Designing a minibinder against a plasmid stabilization protein

A tyrosine juts from a helix at the centre of this site, with hydrophobic side chains around it and charged ones farther out. It belongs to the target, a plasmid stabilization system protein from Campylobacterales, or possibly one domain of it.

Target sequence: MIIKYSDRFEGEFFEVYTFIALDSIDMALKFKNELKKSIENISSMPYKNRKSTKINDDNIRELIFKTYVVPYKIEQNEIWILGIFNQNLWEL

Starting binder, 85 residues: MKKKEKKASDEQLFAIFKLLFESSSSGFVRPTPEKVIKIARRLGANPEEFFKVLKKLKKQMPKSPEGKEFIEILKKALEEFEKLQ

This is the structural model for those sequences.
């Protein structure tokens, strides 16, 4: 299966990535590499992660990575990465 | 904006711009003029500091199409950043 990144994910990741990089370039690189590896691993078992709590669609799943949520959509032979956001922002 | 002067801000700005260039070919990270200005502002950099970093980076960048494209992004960012002052 092919992993594709949405514009929303790219923008949200850019904010997280550069925020970490302001503190440590090395930590930002580690974060990016570990996240990329976790995302690429989705294709081995696309349905193993939890269903979205916001959208009633069995093809929309959420990868939990550290304190972040990474929603994605499973289509035919593609997996679309939809965003990345901090898990705690929702519980206001 | 004199209150936000930092001795190390151009060093941090240089490091982050270099990181963004090295990451941009992945398709995973796509710098834009707007994003680059945002980083400079977070670091308290002014357009003069931005320009110094741009000149230093230009001397070290590969002469590839990718390197030239990134430099053009930074030039557009500086032009827009100057208008915001």
């Amino acid at each position: 299966m092919i992993i594709k990144y949405s514009d929303r994910f790219e923008g949200e990741f850019f904010e997280v990535y550069t925020f970490i990089a302001l503190d440590s370039i090395d930590m930002a690189l580690k974060f990016k590499n570990e996240l990329k590896k976790s995302i690429e691993n989705i294709s081995s078992m696309p349905y193993k992660n939890r269903k979205s709590t916001k959208i009633n669609d069995d093809n929309i799943r959420e990868l939990i990575f550290k304190t972040y949520v990474v929603p994605y959509k499973i289509e035919q032979n593609e997996i679309w990465i939809l965003g990345i956001f901090n898990q705690n922002l929702w519980e206001l | 904006m004199k209150k936000k002067e930092k001795k190390a801000s151009d060093e941090q700005l240089f490091a982050i711009f270099k990181l963004l260039f090295e990451s941009s070919s992945s398709g995973f990270v796509r710098p834009t003029p707007e994003k680059v200005i945002k980083i400079a502002r977070r670091l308290g950099a002014n357009p003069e500091e931005f320009f110094k970093v741009l000149k230093k980076l230009k001397k070290q960048m590969p002469k590839s199409p990718e390197g030239k494209e990134f430099i053009e992004i930074l030039k557009k960012a500086l032009e827009e950043f100057e208008k915001l002052q």

All structures and binding effects described here come from computer prediction, not from experiment. The binder meets the target with two helices and the loop between them. Each round makes substitutions in the best design so far and is judged against it. Substituted residues are always the binder's, and the partners they contact are the target's.

1. Q: What comes of changing phenylalanine 28 to asparagine, arginine 30 to lysine and leucine 43 to tyrosine?
A: Predicted binding is greatly reduced, and no reliable complex emerges. Binder Phe28 normally fills a pocket of Tyr5, Phe9, Phe13 and Lys32, while Arg30 contacts Glu10 and Leu43 touches Leu22. Polar asparagine probably suits that greasy pocket poorly, though any of the substitutions could contribute.

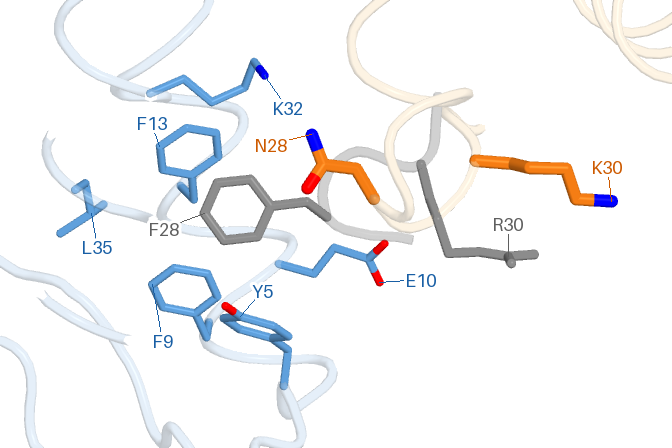
Phenylalanine 28 to asparagine and arginine 30 to lysine are overlaid on the earlier pose, old side chains gray and new ones orange, with target Tyr5, Glu10 and Phe13 in blue. The close-ups each come from a single predicted structure, whose polar contacts are dashed; the text follows the consensus of the predictions, so the two can differ.

2. Q: How about phenylalanine 28 to lysine with isoleucine 39 to tyrosine?
A: The pair is expected to hurt badly, leaving the binder's placement uncertain. Lysine would bring charge into the pocket, and tyrosine may crowd target Phe14 and Thr18, where Ile39 rests.

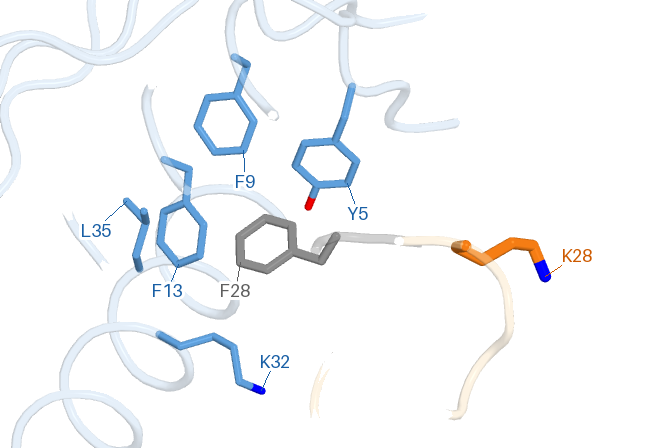
Phenylalanine 28 to lysine is overlaid on the earlier pose near target Tyr5, Phe9 and Phe13.

3. Q: What follows from valine 29 to aspartate and arginine 42 to lysine?
A: The predicted effect is strongly negative, with no dependable pose. Loop residue Val29 lies against target Phe13, Phe14 and Tyr17, probably a poor home for a carboxylate. Altering Arg42, which pairs with Glu15, may also matter.

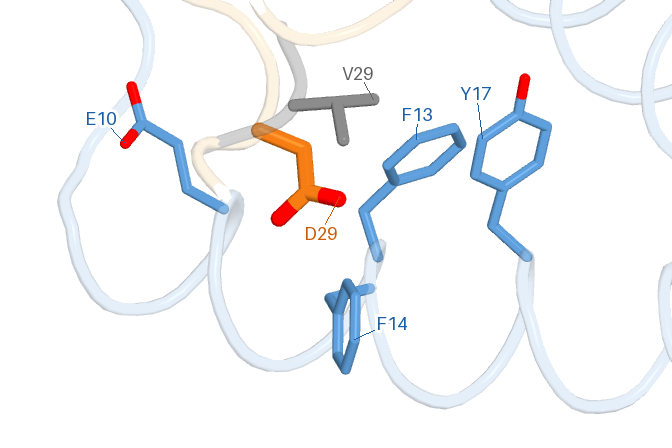
Valine 29 to aspartate is shown beside target Phe13, Phe14 and Tyr17.

4. Q: What about leucine 19 to valine, glycine 27 to proline and phenylalanine 28 to leucine?
A: This variant is predicted to bind far more weakly and cannot be placed reliably. Proline may distort the loop, or branched leucine may fit the pocket poorly. Valine also has less reach toward Leu19's partners, target Tyr17, Ile25 and Leu29.

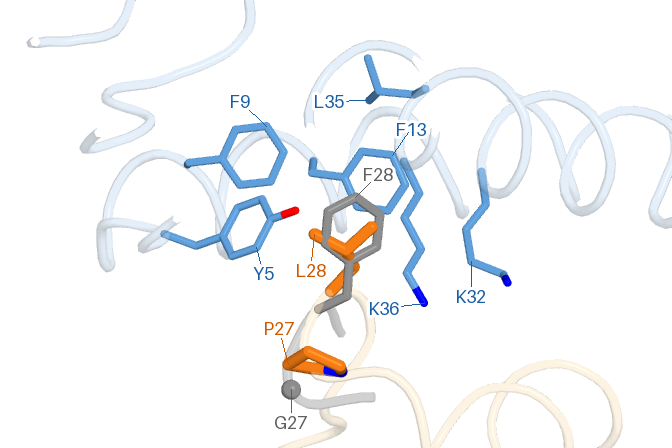
Phenylalanine 28 to leucine and glycine 27 to proline appear near target Phe9, Phe13 and Lys32.

5. Q: And leucine 19 to valine with phenylalanine 28 to methionine?
A: Predicted binding is essentially unchanged, so neither is kept. Met28 retains the pocket contacts and adds target Leu35 and Lys36, while binder Val19 and Val29 lose touch with Tyr17. Gains and losses may cancel.

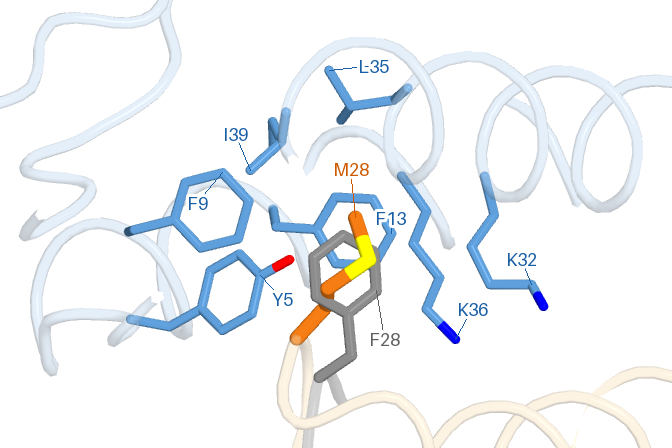
Phenylalanine 28 to methionine is shown among target Phe9, Phe13, Leu35 and Lys36.

6. Q: What happens with isoleucine 16 to lysine and leucine 19 to valine?
A: They are expected to reduce affinity sharply, and no trustworthy pose remains. Ile16, on the first helix, covers target Ala21 and Leu22. Since Val19 is tolerated in round 5, charge on this nonpolar patch is the likelier cause.

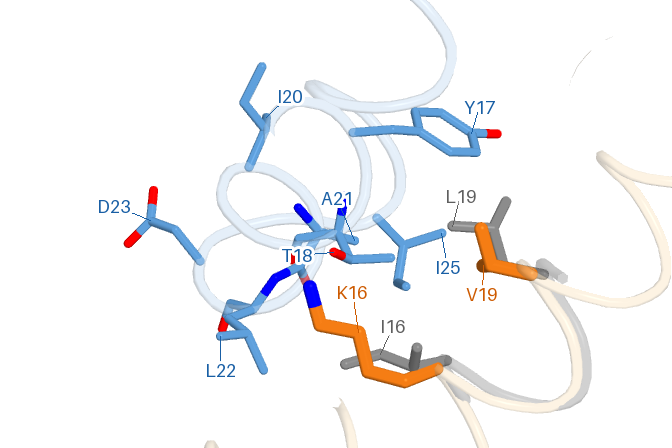
Leucine 19 to valine and isoleucine 16 to lysine are overlaid on the earlier pose by target Tyr17, Ala21 and Leu22.

7. Q: What do phenylalanine 28 to methionine and lysine 35 to arginine do?
A: Predicted binding is improved, and both carry forward. Flexible, nonpolar methionine again reaches target Leu35 and Lys36, plausibly filling the pocket more fully. On the second helix, Arg35 leans on Phe14 as lysine does. Neither substitution is tested alone.

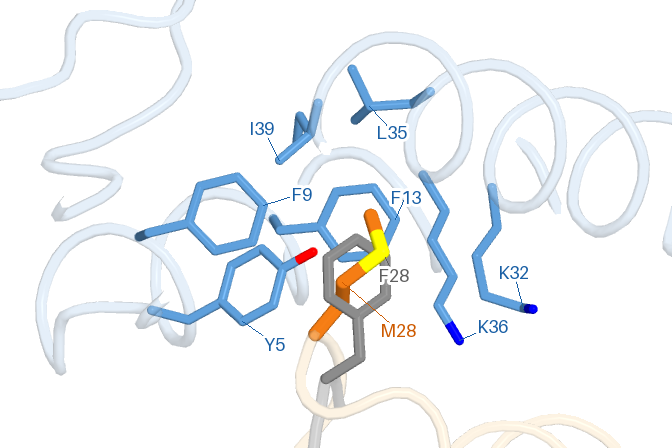
Phenylalanine 28 to methionine appears with target Tyr5, Phe13, Leu35 and Lys36.

8. Q: How do serine 26 to threonine, valine 29 to methionine and isoleucine 39 to valine fare?
A: Together they are expected to hurt. Thr26 settles against Lys36, but Met29 gives up Tyr17 and the shorter Val39 gives up Thr18. Thinner coverage of that target helix may outweigh new polar contacts with its Glu10.

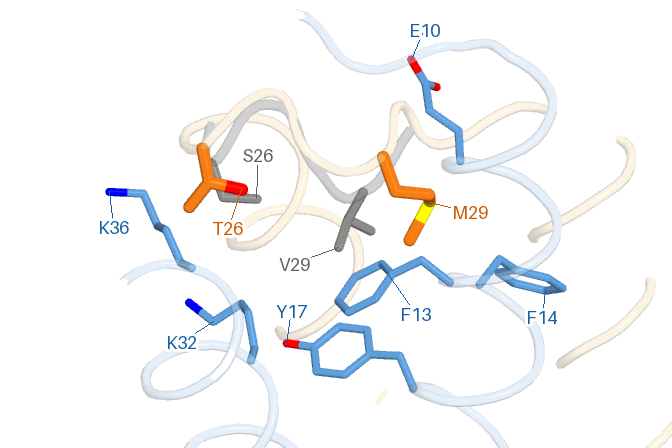
Valine 29 to methionine and serine 26 to threonine are drawn with target Phe13, Phe14, Tyr17 and Lys36.

9. Q: What results from lysine 4 to histidine, isoleucine 16 to tryptophan and lysine 38 to histidine?
A: Predicted binding is reduced. Trp16 spreads over target Thr18, Ala21, Leu22 and Ile25, and His4 reaches Leu22. However, His38 loses the salt bridge to Glu15, and binder Gln12 and Ser23 lose hydrogen bonds. The added bulk apparently does not compensate.

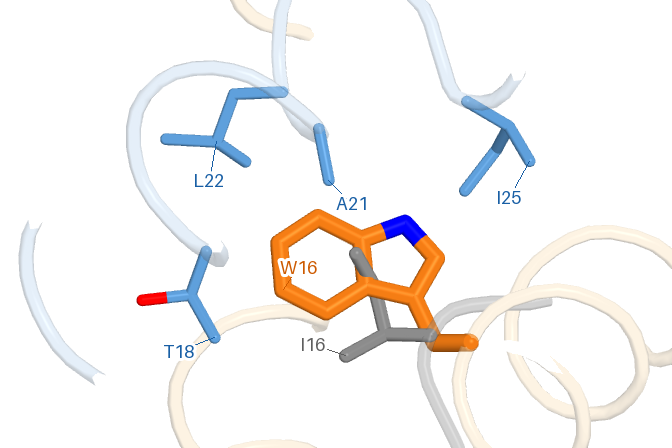
Isoleucine 16 to tryptophan is shown against target Thr18, Ala21, Leu22 and Ile25.

10. Q: What about serine 26 to glycine with arginine 35 to isoleucine?
A: The predicted effect is strongly negative. The contacts do not explain it: position 26 still only grazes the target, Ile35 still meets Phe14, and just binder Val29's contact with Tyr17 disappears.

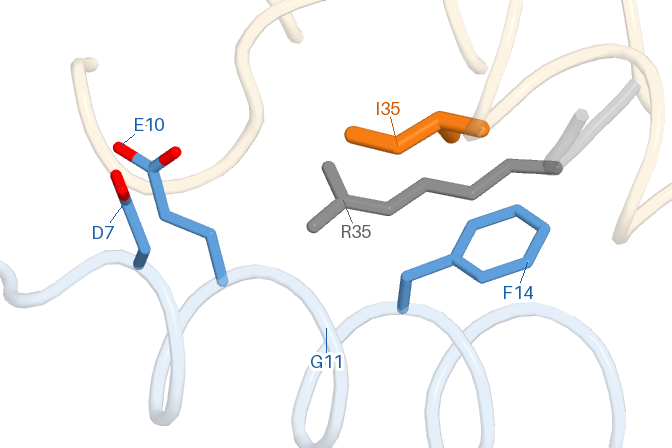
Arginine 35 to isoleucine appears beside target Asp7, Glu10 and Phe14.

11. Q: What is the effect of leucine 19 to alanine and arginine 42 to leucine?
A: Expected affinity stays about level, and neither is adopted. Ala19 loses Leu29 but keeps Ile25, and its backbone hydrogen-bonds to Tyr17. Leu42 keeps Leu22 but forfeits the Glu15 salt bridge. New contacts, such as binder Ile16 with Ile25, may offset the losses.

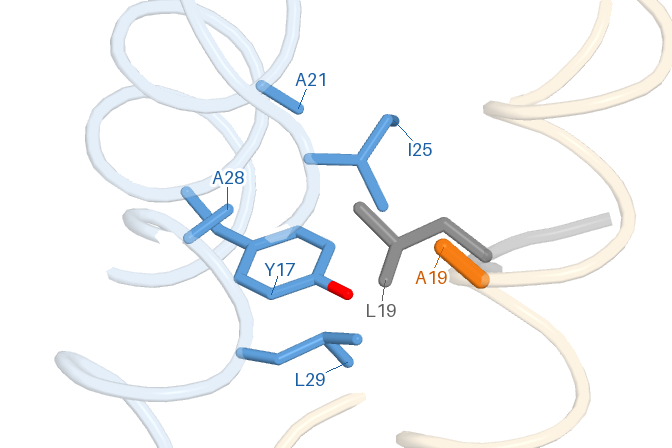
Leucine 19 to alanine is drawn with target Tyr17, Ile25 and Leu29.

12. Q: And leucine 19 to valine with arginine 42 to leucine?
A: This pair is predicted to bind much more weakly. Val19 keeps Tyr17, Ile25 and Leu29, while Leu42 leaves Glu15 and Leu22 and merely brushes Thr18. Only position 19 differs from round 11. Valine suits helices less well than alanine, but round 5 suggests that any cost depends on context.

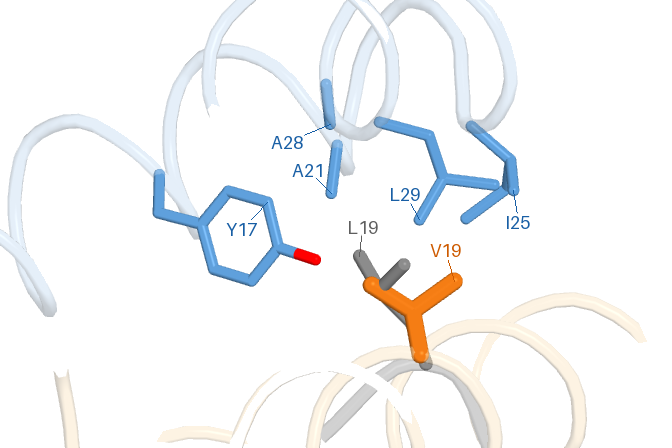
Leucine 19 to valine is shown near target Tyr17, Ile25 and Leu29.

13. Q: What comes of serine 26 to aspartate and valine 29 to serine?
A: Predicted binding is greatly reduced, even though Asp26 forms salt bridges with Lys32 and Lys36. Ser29 hydrogen-bonds to the backbone of Glu10 but loses Phe14 and Tyr17. As in round 3, a polar residue seems ill suited to this aromatic surface.

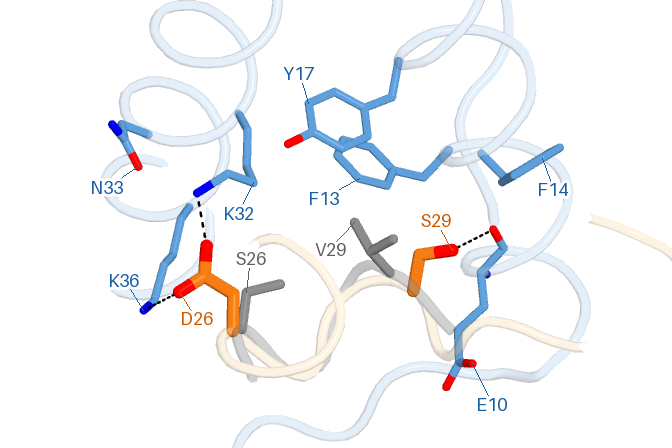
Valine 29 to serine and serine 26 to aspartate appear with target Glu10, Phe13, Lys32 and Lys36.

14. Q: How do lysine 3 to glutamate, serine 23 to glycine and arginine 41 to glutamate fare?
A: They are expected to help, and all join the best design so far. Gly23 gives up serine's hydrogen bond to target Tyr17, which bonds instead to the backbone of binder Leu19, while binder Ser26 engages Lys32 and Lys36. Glycine may let the helix settle closer. Neither glutamate makes steady contact, though their charge could contribute.

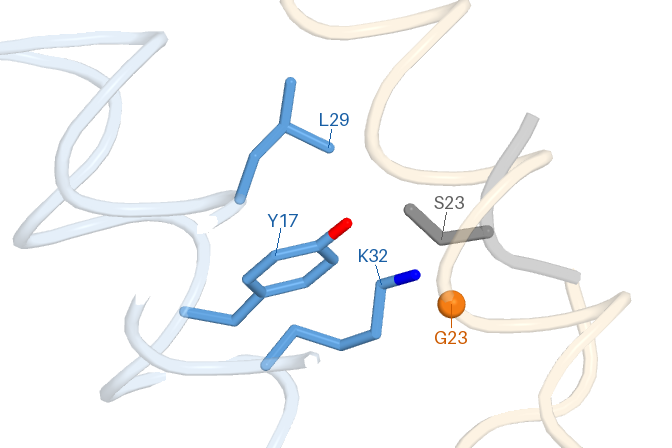
Serine 23 to glycine is shown beside target Tyr17, Leu29 and Lys32.

15. Q: What happens with alanine 15 to valine and methionine 28 to arginine?
A: Expected affinity falls steeply, and no credible complex forms. Arginine, like lysine, would put charge in the hydrophobic pocket. Valine might also crowd target Ile25, which Ala15 touches.

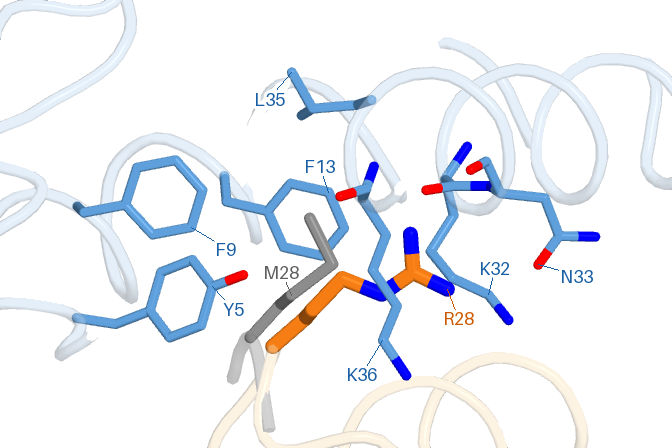
Methionine 28 to arginine is overlaid on the earlier pose among target Tyr5, Phe9, Phe13 and Lys32.

16. Q: What about glutamate 22 to serine with serine 26 to alanine?
A: The variant is predicted to bind more tightly, and both substitutions are kept. Binder Glu22 only skims the target, whereas Ser22 hydrogen-bonds to Lys32. Ala26 trades serine's bond to Lys32 for a backbone bond to Lys36. Hydrogen bonding to both lysines may explain the gain.

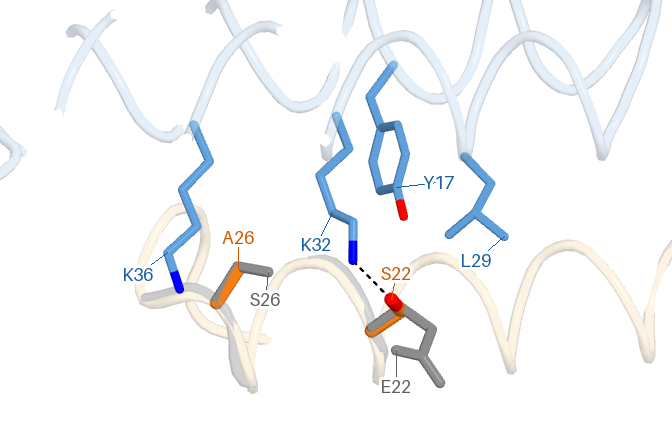
Serine 26 to alanine and glutamate 22 to serine are drawn with target Lys32 and Lys36.

17. Q: What follows from isoleucine 16 to leucine and lysine 38 to arginine?
A: The predicted effect is roughly neutral, and neither is retained. Both preserve chemistry and partners: Leu16 touches Ala21, and Arg38 keeps Phe14 and the Glu15 salt bridge.

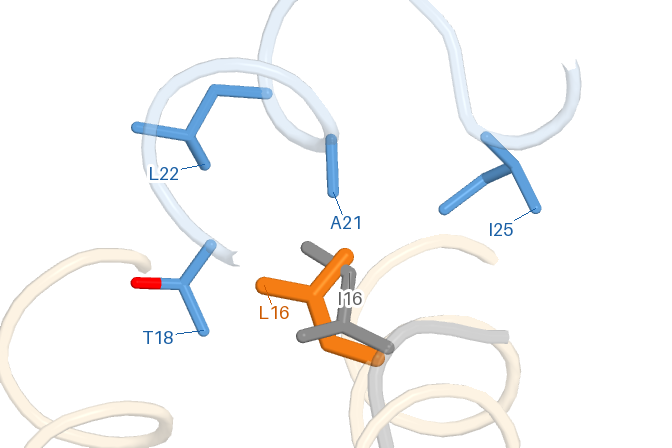
Isoleucine 16 to leucine appears near target Ala21, Leu22 and Ile25.

The best design overall comes from round 16 and includes the substitutions of rounds 7 and 14. It is predicted to bind far more tightly than the starting binder.

Final sequence: MKEKEKKASDEQLFAIFKLLFSGSSAGMVRPTPERVIKIAERLGANPEEFFKVLKKLKKQMPKSPEGKEFIEILKKALEEFEKLQ

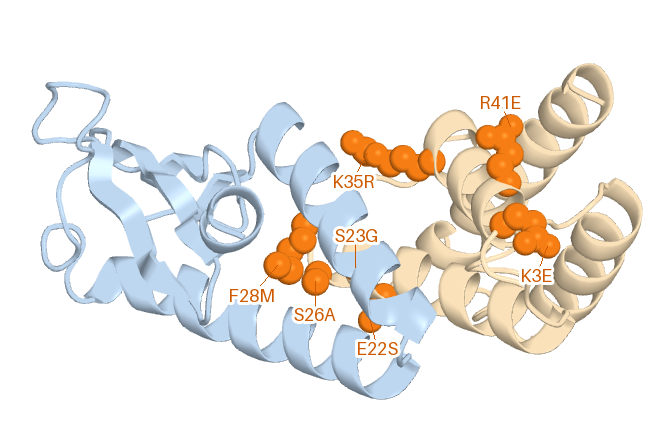
The final complex shows the target in pale blue and the binder in pale orange, with side chains that differ from the start as orange spheres.

Against this target, the predictions favor a hydrophobic binder loop: methionine at 28 for the pocket around Tyr5, Phe9 and Phe13, and valine at 29 against Phe13 and Phe14. Nonpolar binder residues at 15, 16, 19, 20, 39 and 43 cover the target's surface from Phe14 to Leu29. Small residues are favored at binder positions 22, 23 and 26, where the first helix hydrogen-bonds to target Tyr17, Lys32 and Lys36. Basic binder residues at 30, 35, 38 and 42 complement the acidic edge of Asp7, Glu10 and Glu15.

The predictions disfavor designs with polar or charged side chains at 28 or 29, lysine at 16, or proline at 27 alongside leucine at 28, and extra bulk or new salt bridges do not guarantee a predicted gain. Because every round combines substitutions, these preferences remain inferences.